User: The target is a type II toxin-antitoxin system RelE/ParE family toxin from Bacteroidota.

Target sequence: MEKIFEVILSSTAIDSYEAIVEQIHARWGEKVANKFELKAFKTLEILKDKPFVFKEIDNYPNLRKGLVNKNCSFFYEVSSSQVQILFFWDNRQEPLFNE

Starting minibinder sequence: SEIVDALLGVHVALQDAIGRGAGLDEKRVVLERLRDVLREHADSTEVVAKLMIRELVEQAEKLLEGSTDSPAARERYRRVYEEVKRLAAAIEAQ

The two are predicted to dock like this:
Amino acid sequence: MEKIFEVILSSTAIDSYEAIVEQIHARWGEKVANKFELKAFKTLEILKDKPFVFKEIDNYPNLRKGLVNKNCSFFYEVSSSQVQILFFWDNRQEPLFNE
Amino acid sequence: SEIVDALLGVHVALQDAIGRGAGLDEKRVVLERLRDVLREHADSTEVVAKLMIRELVEQAEKLLEGSTDSPAARERYRRVYEEVKRLAAAIEAQ
């Protein structure tokens, strides 16, 4: 059986996530914001049993950069039984819908 | 701290440029100032701030390569403005 990791959000992760959701809501409305939140939730659910699915960050063992979508990244640390989400980062360069 | 003071100065300059609808040359000067501040101080910050700095430098470099008058460029400029404030707060929380 694969190991199950506890996913924990730091205070910085919560703050950055809420700021991104608020900006999406303000720019594109509640429906787009809710779709983003569902995708973020599903992405973090994957980390519970596949914490190594995203690439390591060069020179920072145990730190990884994940993607919610092509315009929103997040950074996390993997320890023995935990995945700690450090912060979310929205670097939007194009409209939210990339398909 | 020295980096926080510098970042707040850049934040004010970004806010002013956005509010006045400043031209491309002025926006480039502010972005170059931001890049220089970030690179000068990156080694003296904790890992979370270092990662935020890495992302901000990438965004600033992309803006410096292109035009700032497209809808995408304006959105990215606004993102840089907000992210500088977030970085300053993260460094102060250390």

All structures and outcomes here are model predictions, not experimental results.

The first candidate is V12Q/G19D, at two positions in the binder's helix 1 with no steady target contact. Is it expected to enhance or reduce affinity?

Model: It is expected to do neither, so the starting design remains the reference. Q12 and D19 also form no lasting contacts, which probably explains why the added polarity matters little. Elsewhere, binder L51 loses touch with target F75.

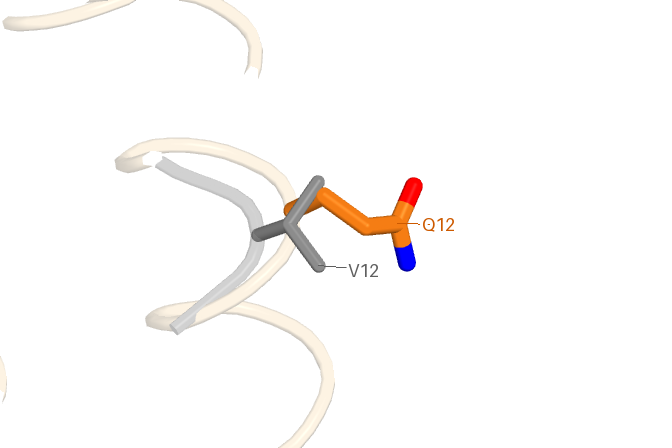
V12Q, with no target residue near enough to draw; close-ups show the old side chain in gray, the new one in orange and target residues in blue. Each close-up shows one of several predicted models, with close polar atoms joined by dashes; some don't hold up in repeat predictions, and the text doesn't count them.

User: In helix 3, binder V47 rests on target Y60, and L51 sits among the target's I57, Y60, F75 and F87. Does V47T/L51N loosen the binder's hold?

Model: Yes, the predicted hold is greatly reduced, and the candidate is dropped. It has no reliable bound arrangement. Polar side chains are probably costly to bury against this hydrophobic patch, though the two mutations' effects cannot be separated.

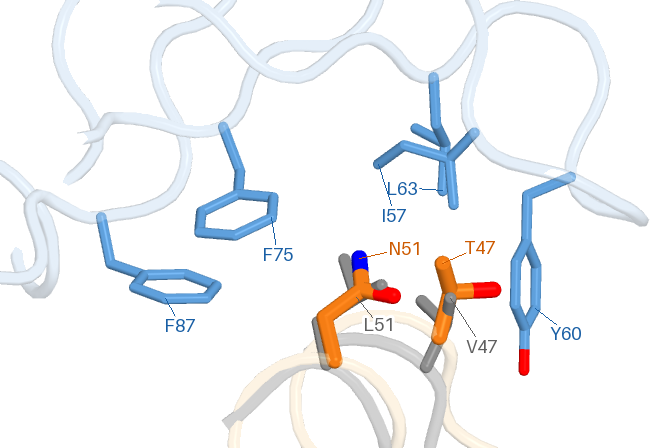
V47T/L51N laid onto the reference pose, with target I57, Y60, L63, F75 and F87.

User: Binder E55 forms a salt bridge with target K65 and lies against F75 and W89. Binder E83, in helix 4, also touches W89. Does E55W/E83L weaken the interaction?

Model: Yes, the modelled interaction is far weaker, so the reference stands. The binder cannot be placed with confidence. Tryptophan cannot make the salt bridge and may crowd the target's aromatic rings, although E83L could contribute too.

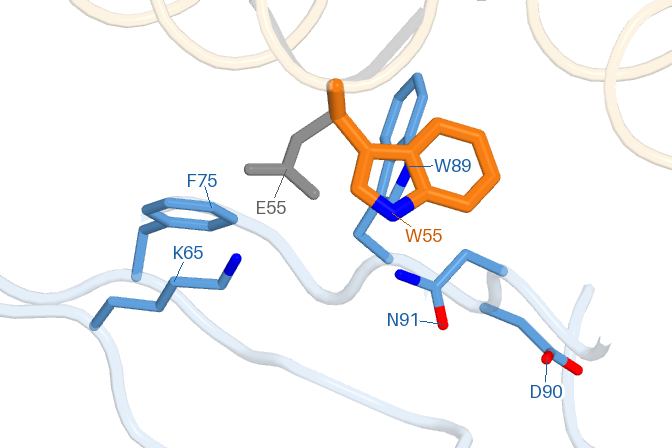
E55W laid onto the reference pose, with target K65, F75, W89, D90 and N91.

User: V47I/L51I returns to the binder pair covering target I57, Y60, F75 and F87. Briefly, what happens to binding?

Model: Predicted binding is impaired, and neither mutation is kept. The loss is smaller than with V47T/L51N, but the pose is again uncertain. Hydrophobicity alone seems insufficient: isoleucine branches closer to the backbone than leucine and is larger than valine, so either position may fit poorly.

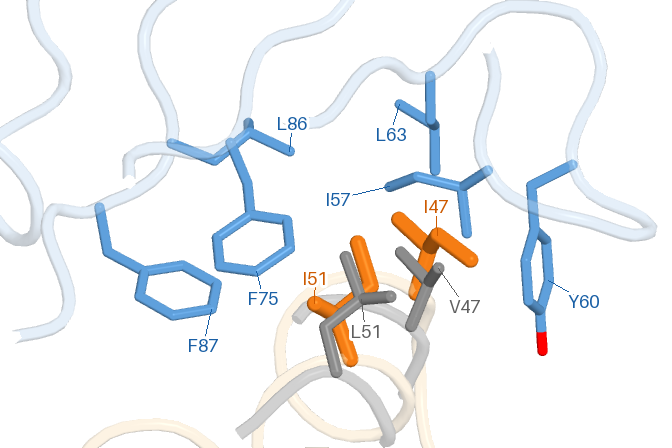
V47I/L51I with target I57, Y60, L63, F75, L86 and F87.

User: Binder V12 has no stable partner on the target. Give me a call on V12I: keep, cut or indifferent?

Model: Indifferent; computed binding is about flat, and V12 stays. Isoleucine finds no partner either, so its extra carbon presumably adds nothing to the interface.

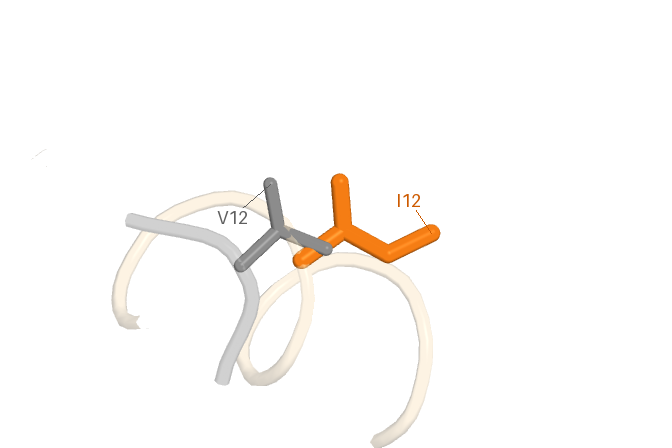
V12I, with no target residue close enough to show.

User: Binder E55 pairs with target K65 and touches F75 and W89, while binder E75, in helix 4, pairs with target R27. Is E55D/E75L bad news for binding?

Model: Yes, predicted binding suffers badly, and both glutamates stay. No dependable pose emerges. Aspartate keeps the charge but may be too short to reach K65, and leucine cannot form a salt bridge with R27. Either could account for the loss.

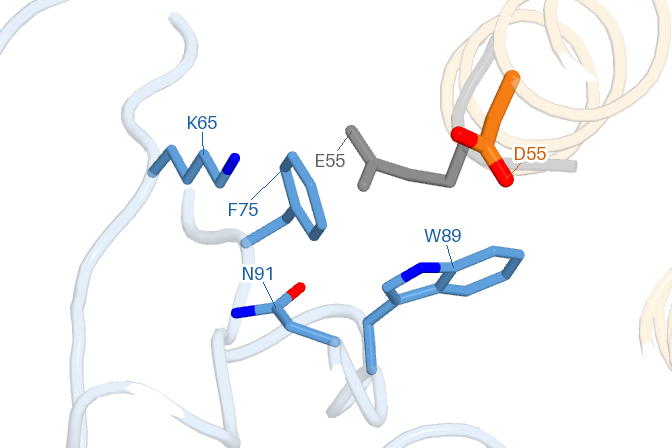
E55D with target K65, F75, W89 and N91.

User: Binder M52, in helix 3, lies against target F87 and W89, and binder R86, in helix 4, touches target S16. Is M52W/R86M expected to enhance or reduce affinity?

Model: It is expected to reduce it sharply, so the reference is unchanged. The bound geometry is unresolved. A rigid tryptophan may not fit where flexible methionine does, but this pair alone cannot show which mutation is responsible.

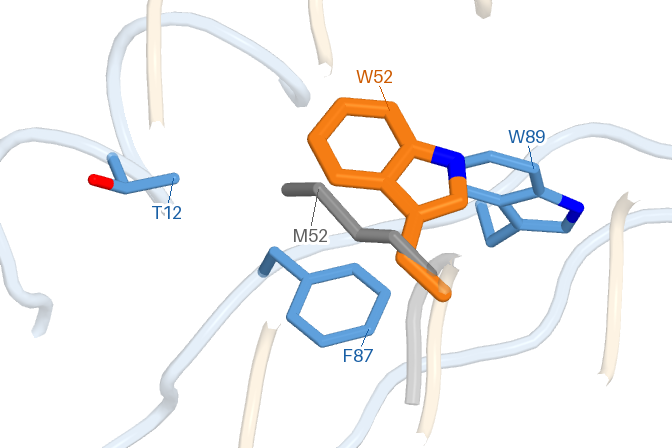
M52W laid onto the reference pose, with target T12, F87 and W89.

User: Binder R54, in helix 3, only grazes target I57. Does R54K reduce the hold?

Model: No, the predicted hold is essentially unaffected, and R54 stays. Lysine makes no steady contact, suggesting a peripheral position. Elsewhere, binder A72 meets target P95, binder R76 hydrogen-bonds to the backbone of target R92, and binder R79 forms a salt bridge with target D90, while binder M52 leaves target W89. These changes bring no clear net gain.

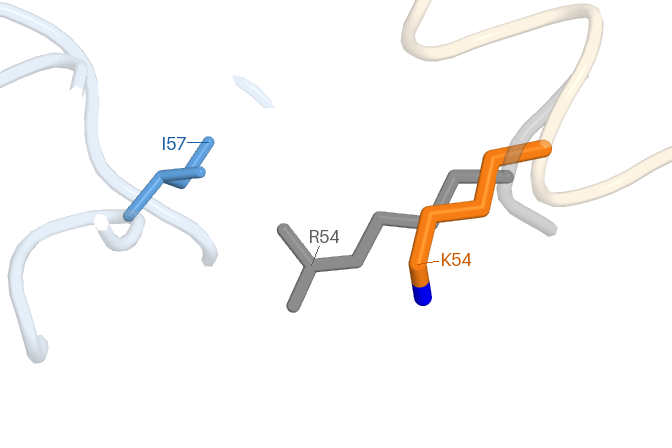
R54K with target I57.

User: E55I/E82T changes the binder glutamate that meets target K65, F75 and W89, plus a helix 4 glutamate that brushes target Q23. Does it weaken the interaction?

Model: Yes, the computed interaction weakens greatly, and the candidate is set aside. Its placement is too uncertain to read contacts from. Tryptophan, aspartate and isoleucine at position 55 all accompany large losses, suggesting that both charge and reach matter, though each comes with a second mutation.

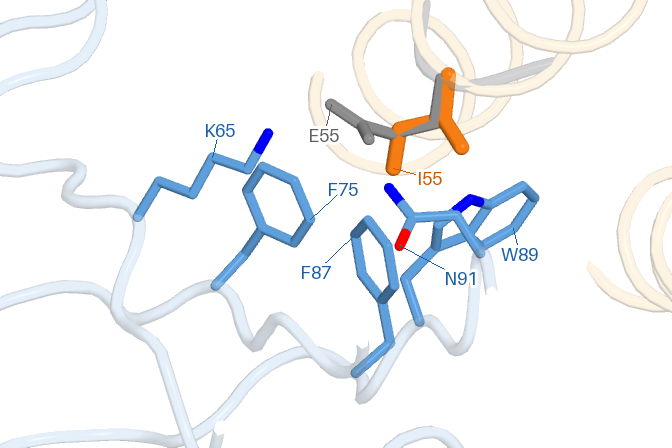
E55I laid onto the reference pose, with target K65, F75, F87, W89 and N91.

User: Binder V47 touches target Y60, and binder R79, in helix 4, leans on target D90. Briefly: V47Y/R79T and binding?

Model: No appreciable effect is predicted, so the reference stands. Y47 contacts target Y60 and L63 and hydrogen-bonds to target E77, while T79 still touches D90. Binder E75 gains target R92 and E94, but binder L51 trades target I57 and F75 for L63. Position 47 appears to have room for a ring, with gains and losses perhaps cancelling.

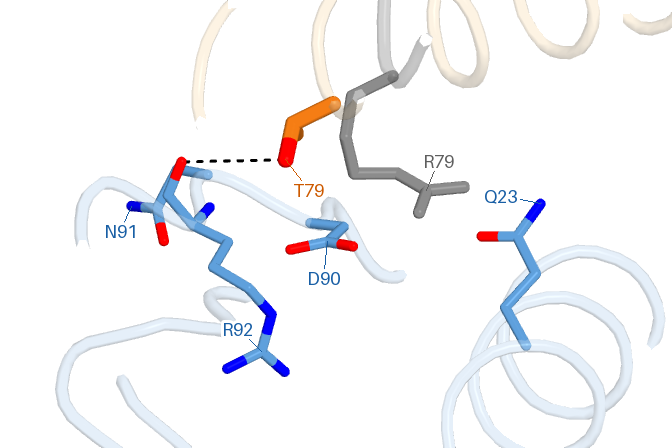
R79T with target Q23, D90, N91 and R92.

User: Binder L51 nestles among target I57, Y60, F75 and F87, and binder E75 has its salt bridge to target R27. Keep, cut or indifferent on L51P/E75D?

Model: Cut; predicted binding is far worse. No trustworthy complex emerges. Proline likely distorts helix 3 as well as removing leucine's packing, and the shorter aspartate may reach R27 less easily.

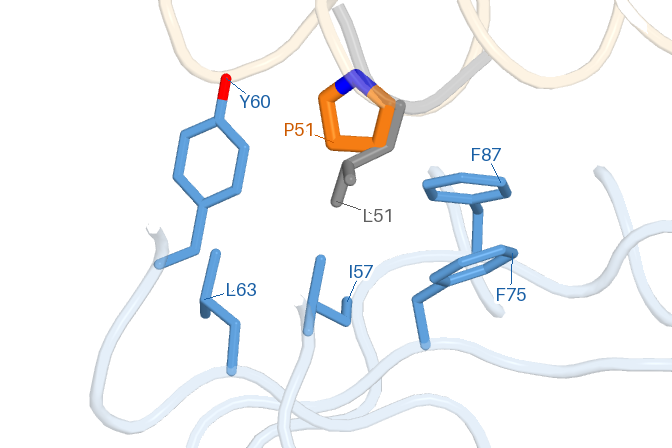
L51P laid onto the reference pose, with target I57, Y60, L63, F75 and F87.

User: Binder R86 rests against target S16. Is R86Q bad news for binding?

Model: No, good news: predicted binding rises, and this candidate becomes the reference. Q86 hydrogen-bonds to the backbone of target F88 and lies against W89, while binder Q59 gains a hydrogen bond to target N91. The shorter, neutral amide probably suits this stretch of backbone better than arginine does.

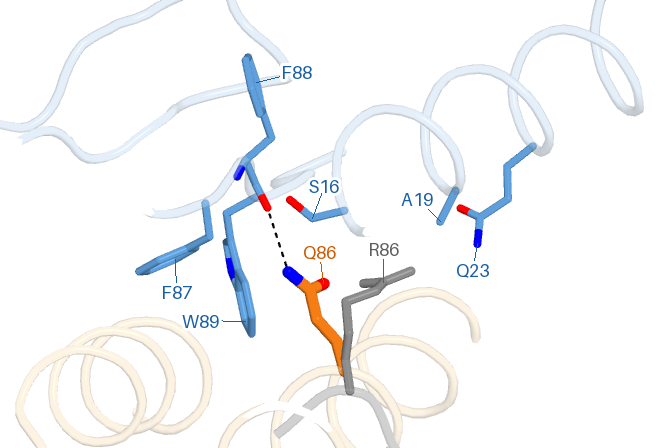
R86Q with target S16, A19, Q23, F87, F88 and W89.

User: Q94, at the binder's C-terminus, has no steady target contact. Is Q94N expected to enhance or reduce affinity?

Model: Neither is expected, and the R86Q design remains the reference. Asparagine does not engage the target either, so shortening this terminal side chain probably changes little.

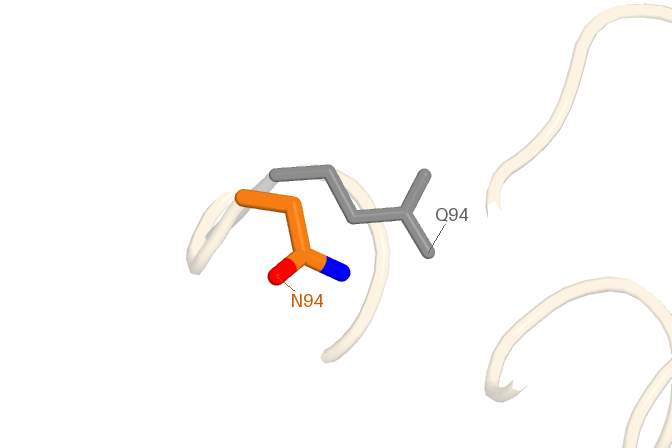
Q94N, with no target residue near enough to draw.

User: Binder M52 sits against target F87 and W89. Does M52W alone reduce the reference's hold?

Model: Yes, the modelled hold is much reduced, so methionine stays. There is no convincing pose. This time the mutation is isolated, so it could explain the M52W/R86M result without any harm from R86M. The likely cause is that the bulky indole cannot fit against the two target rings.

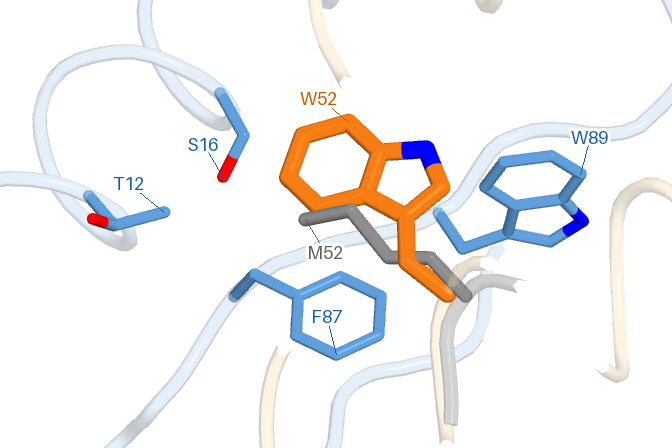
M52W with target T12, S16, F87 and W89.

User: Neither binder S44, in a loop, nor G66, in helix 3, steadily contacts the target. Does S44V/G66R weaken the interaction?

Model: No, the predicted interaction tightens greatly, and both mutations join R86Q in the reference. R66 lies against target Q93, while V44 has no lasting contact. The pose shifts: binder V4 and L8 meet target T12 and S16, and binder D5 approaches the like-charged target D15. Binder Q59, E75 and R76 lose their respective links to target N91, R27 and Q93.

Arginine may offer reach and steady the helix better than glycine, but neither mutation is tested alone, and the local contacts do not fully explain so large a gain.

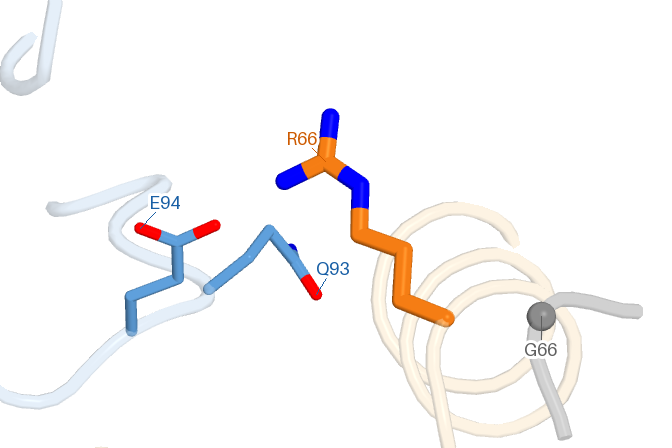
G66R with target Q93 and E94.

User: Binder R66 touches target Q93, and binder E92, in helix 4, just skims target Y60. Briefly: R66T/E92I and binding?

Model: No real effect is predicted, so the reference stands. Neither T66 nor I92 keeps a steady target contact. The contact between R66 and Q93 therefore seems dispensable, and the earlier gain may owe more to replacing glycine or to S44V.

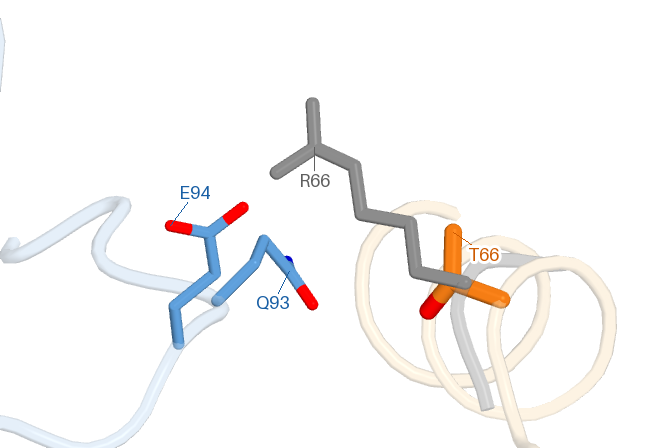
R66T with target Q93 and E94.

User: Which design is best overall?

Model: The one carrying S44V/G66R/R86Q, which has a confidently modelled interface and is predicted to bind far better than the start.

Final sequence: SEIVDALLGVHVALQDAIGRGAGLDEKRVVLERLRDVLREHADVTEVVAKLMIRELVEQAEKLLERSTDSPAARERYRRVYEEVKQLAAAIEAQ

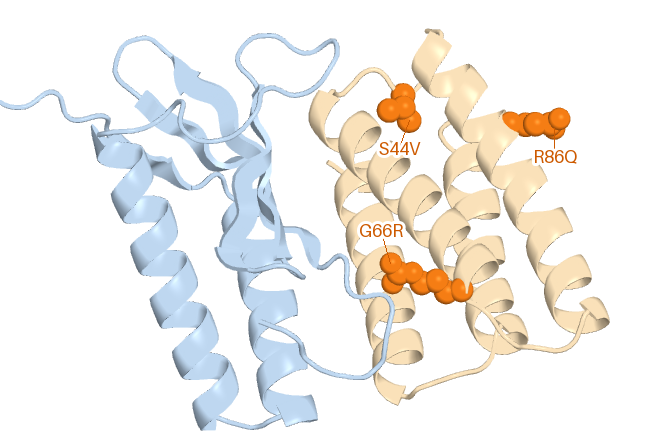
The whole final complex, with the target pale blue, the binder pale orange and the side chains that differ from the start as orange spheres.

User: What does this target want from a binder?

Model: The predictions favor a closely fitted helix 3 over the target's hydrophobic patch. That means leucine at binder position 51 against target I57, Y60 and F87, flexible methionine at 52 against F87 and W89, and glutamate at 55 reaching K65. Of these, only position 52 is tested alone. Binder V47, V48 and L56 complete the nonpolar face, and tyrosine appears tolerated at 47. Further along, binder Q59 hydrogen-bonds to target W89 and the D90 backbone, while binder K62, L63 and R66 gather around target Q93.

In the final pose, helix 1 supplies the other face. Binder V4, L8 and I18 provide packing, H11 and Q15 hydrogen-bond to the target backbone around D90, and the backbones of V12 and G19 bond to target Q23 and R27. Helix 4 no longer makes steady contacts, so the hydrogen bond seen with R86Q belongs to the earlier pose.

The predictions favor keeping V44 and R66 together, with Q86, although threonine also seems acceptable at 66. They disfavor tryptophan at 52 and, judging from paired mutations, polar, beta-branched or helix-breaking residues at 51 and shorter or uncharged ones at 55.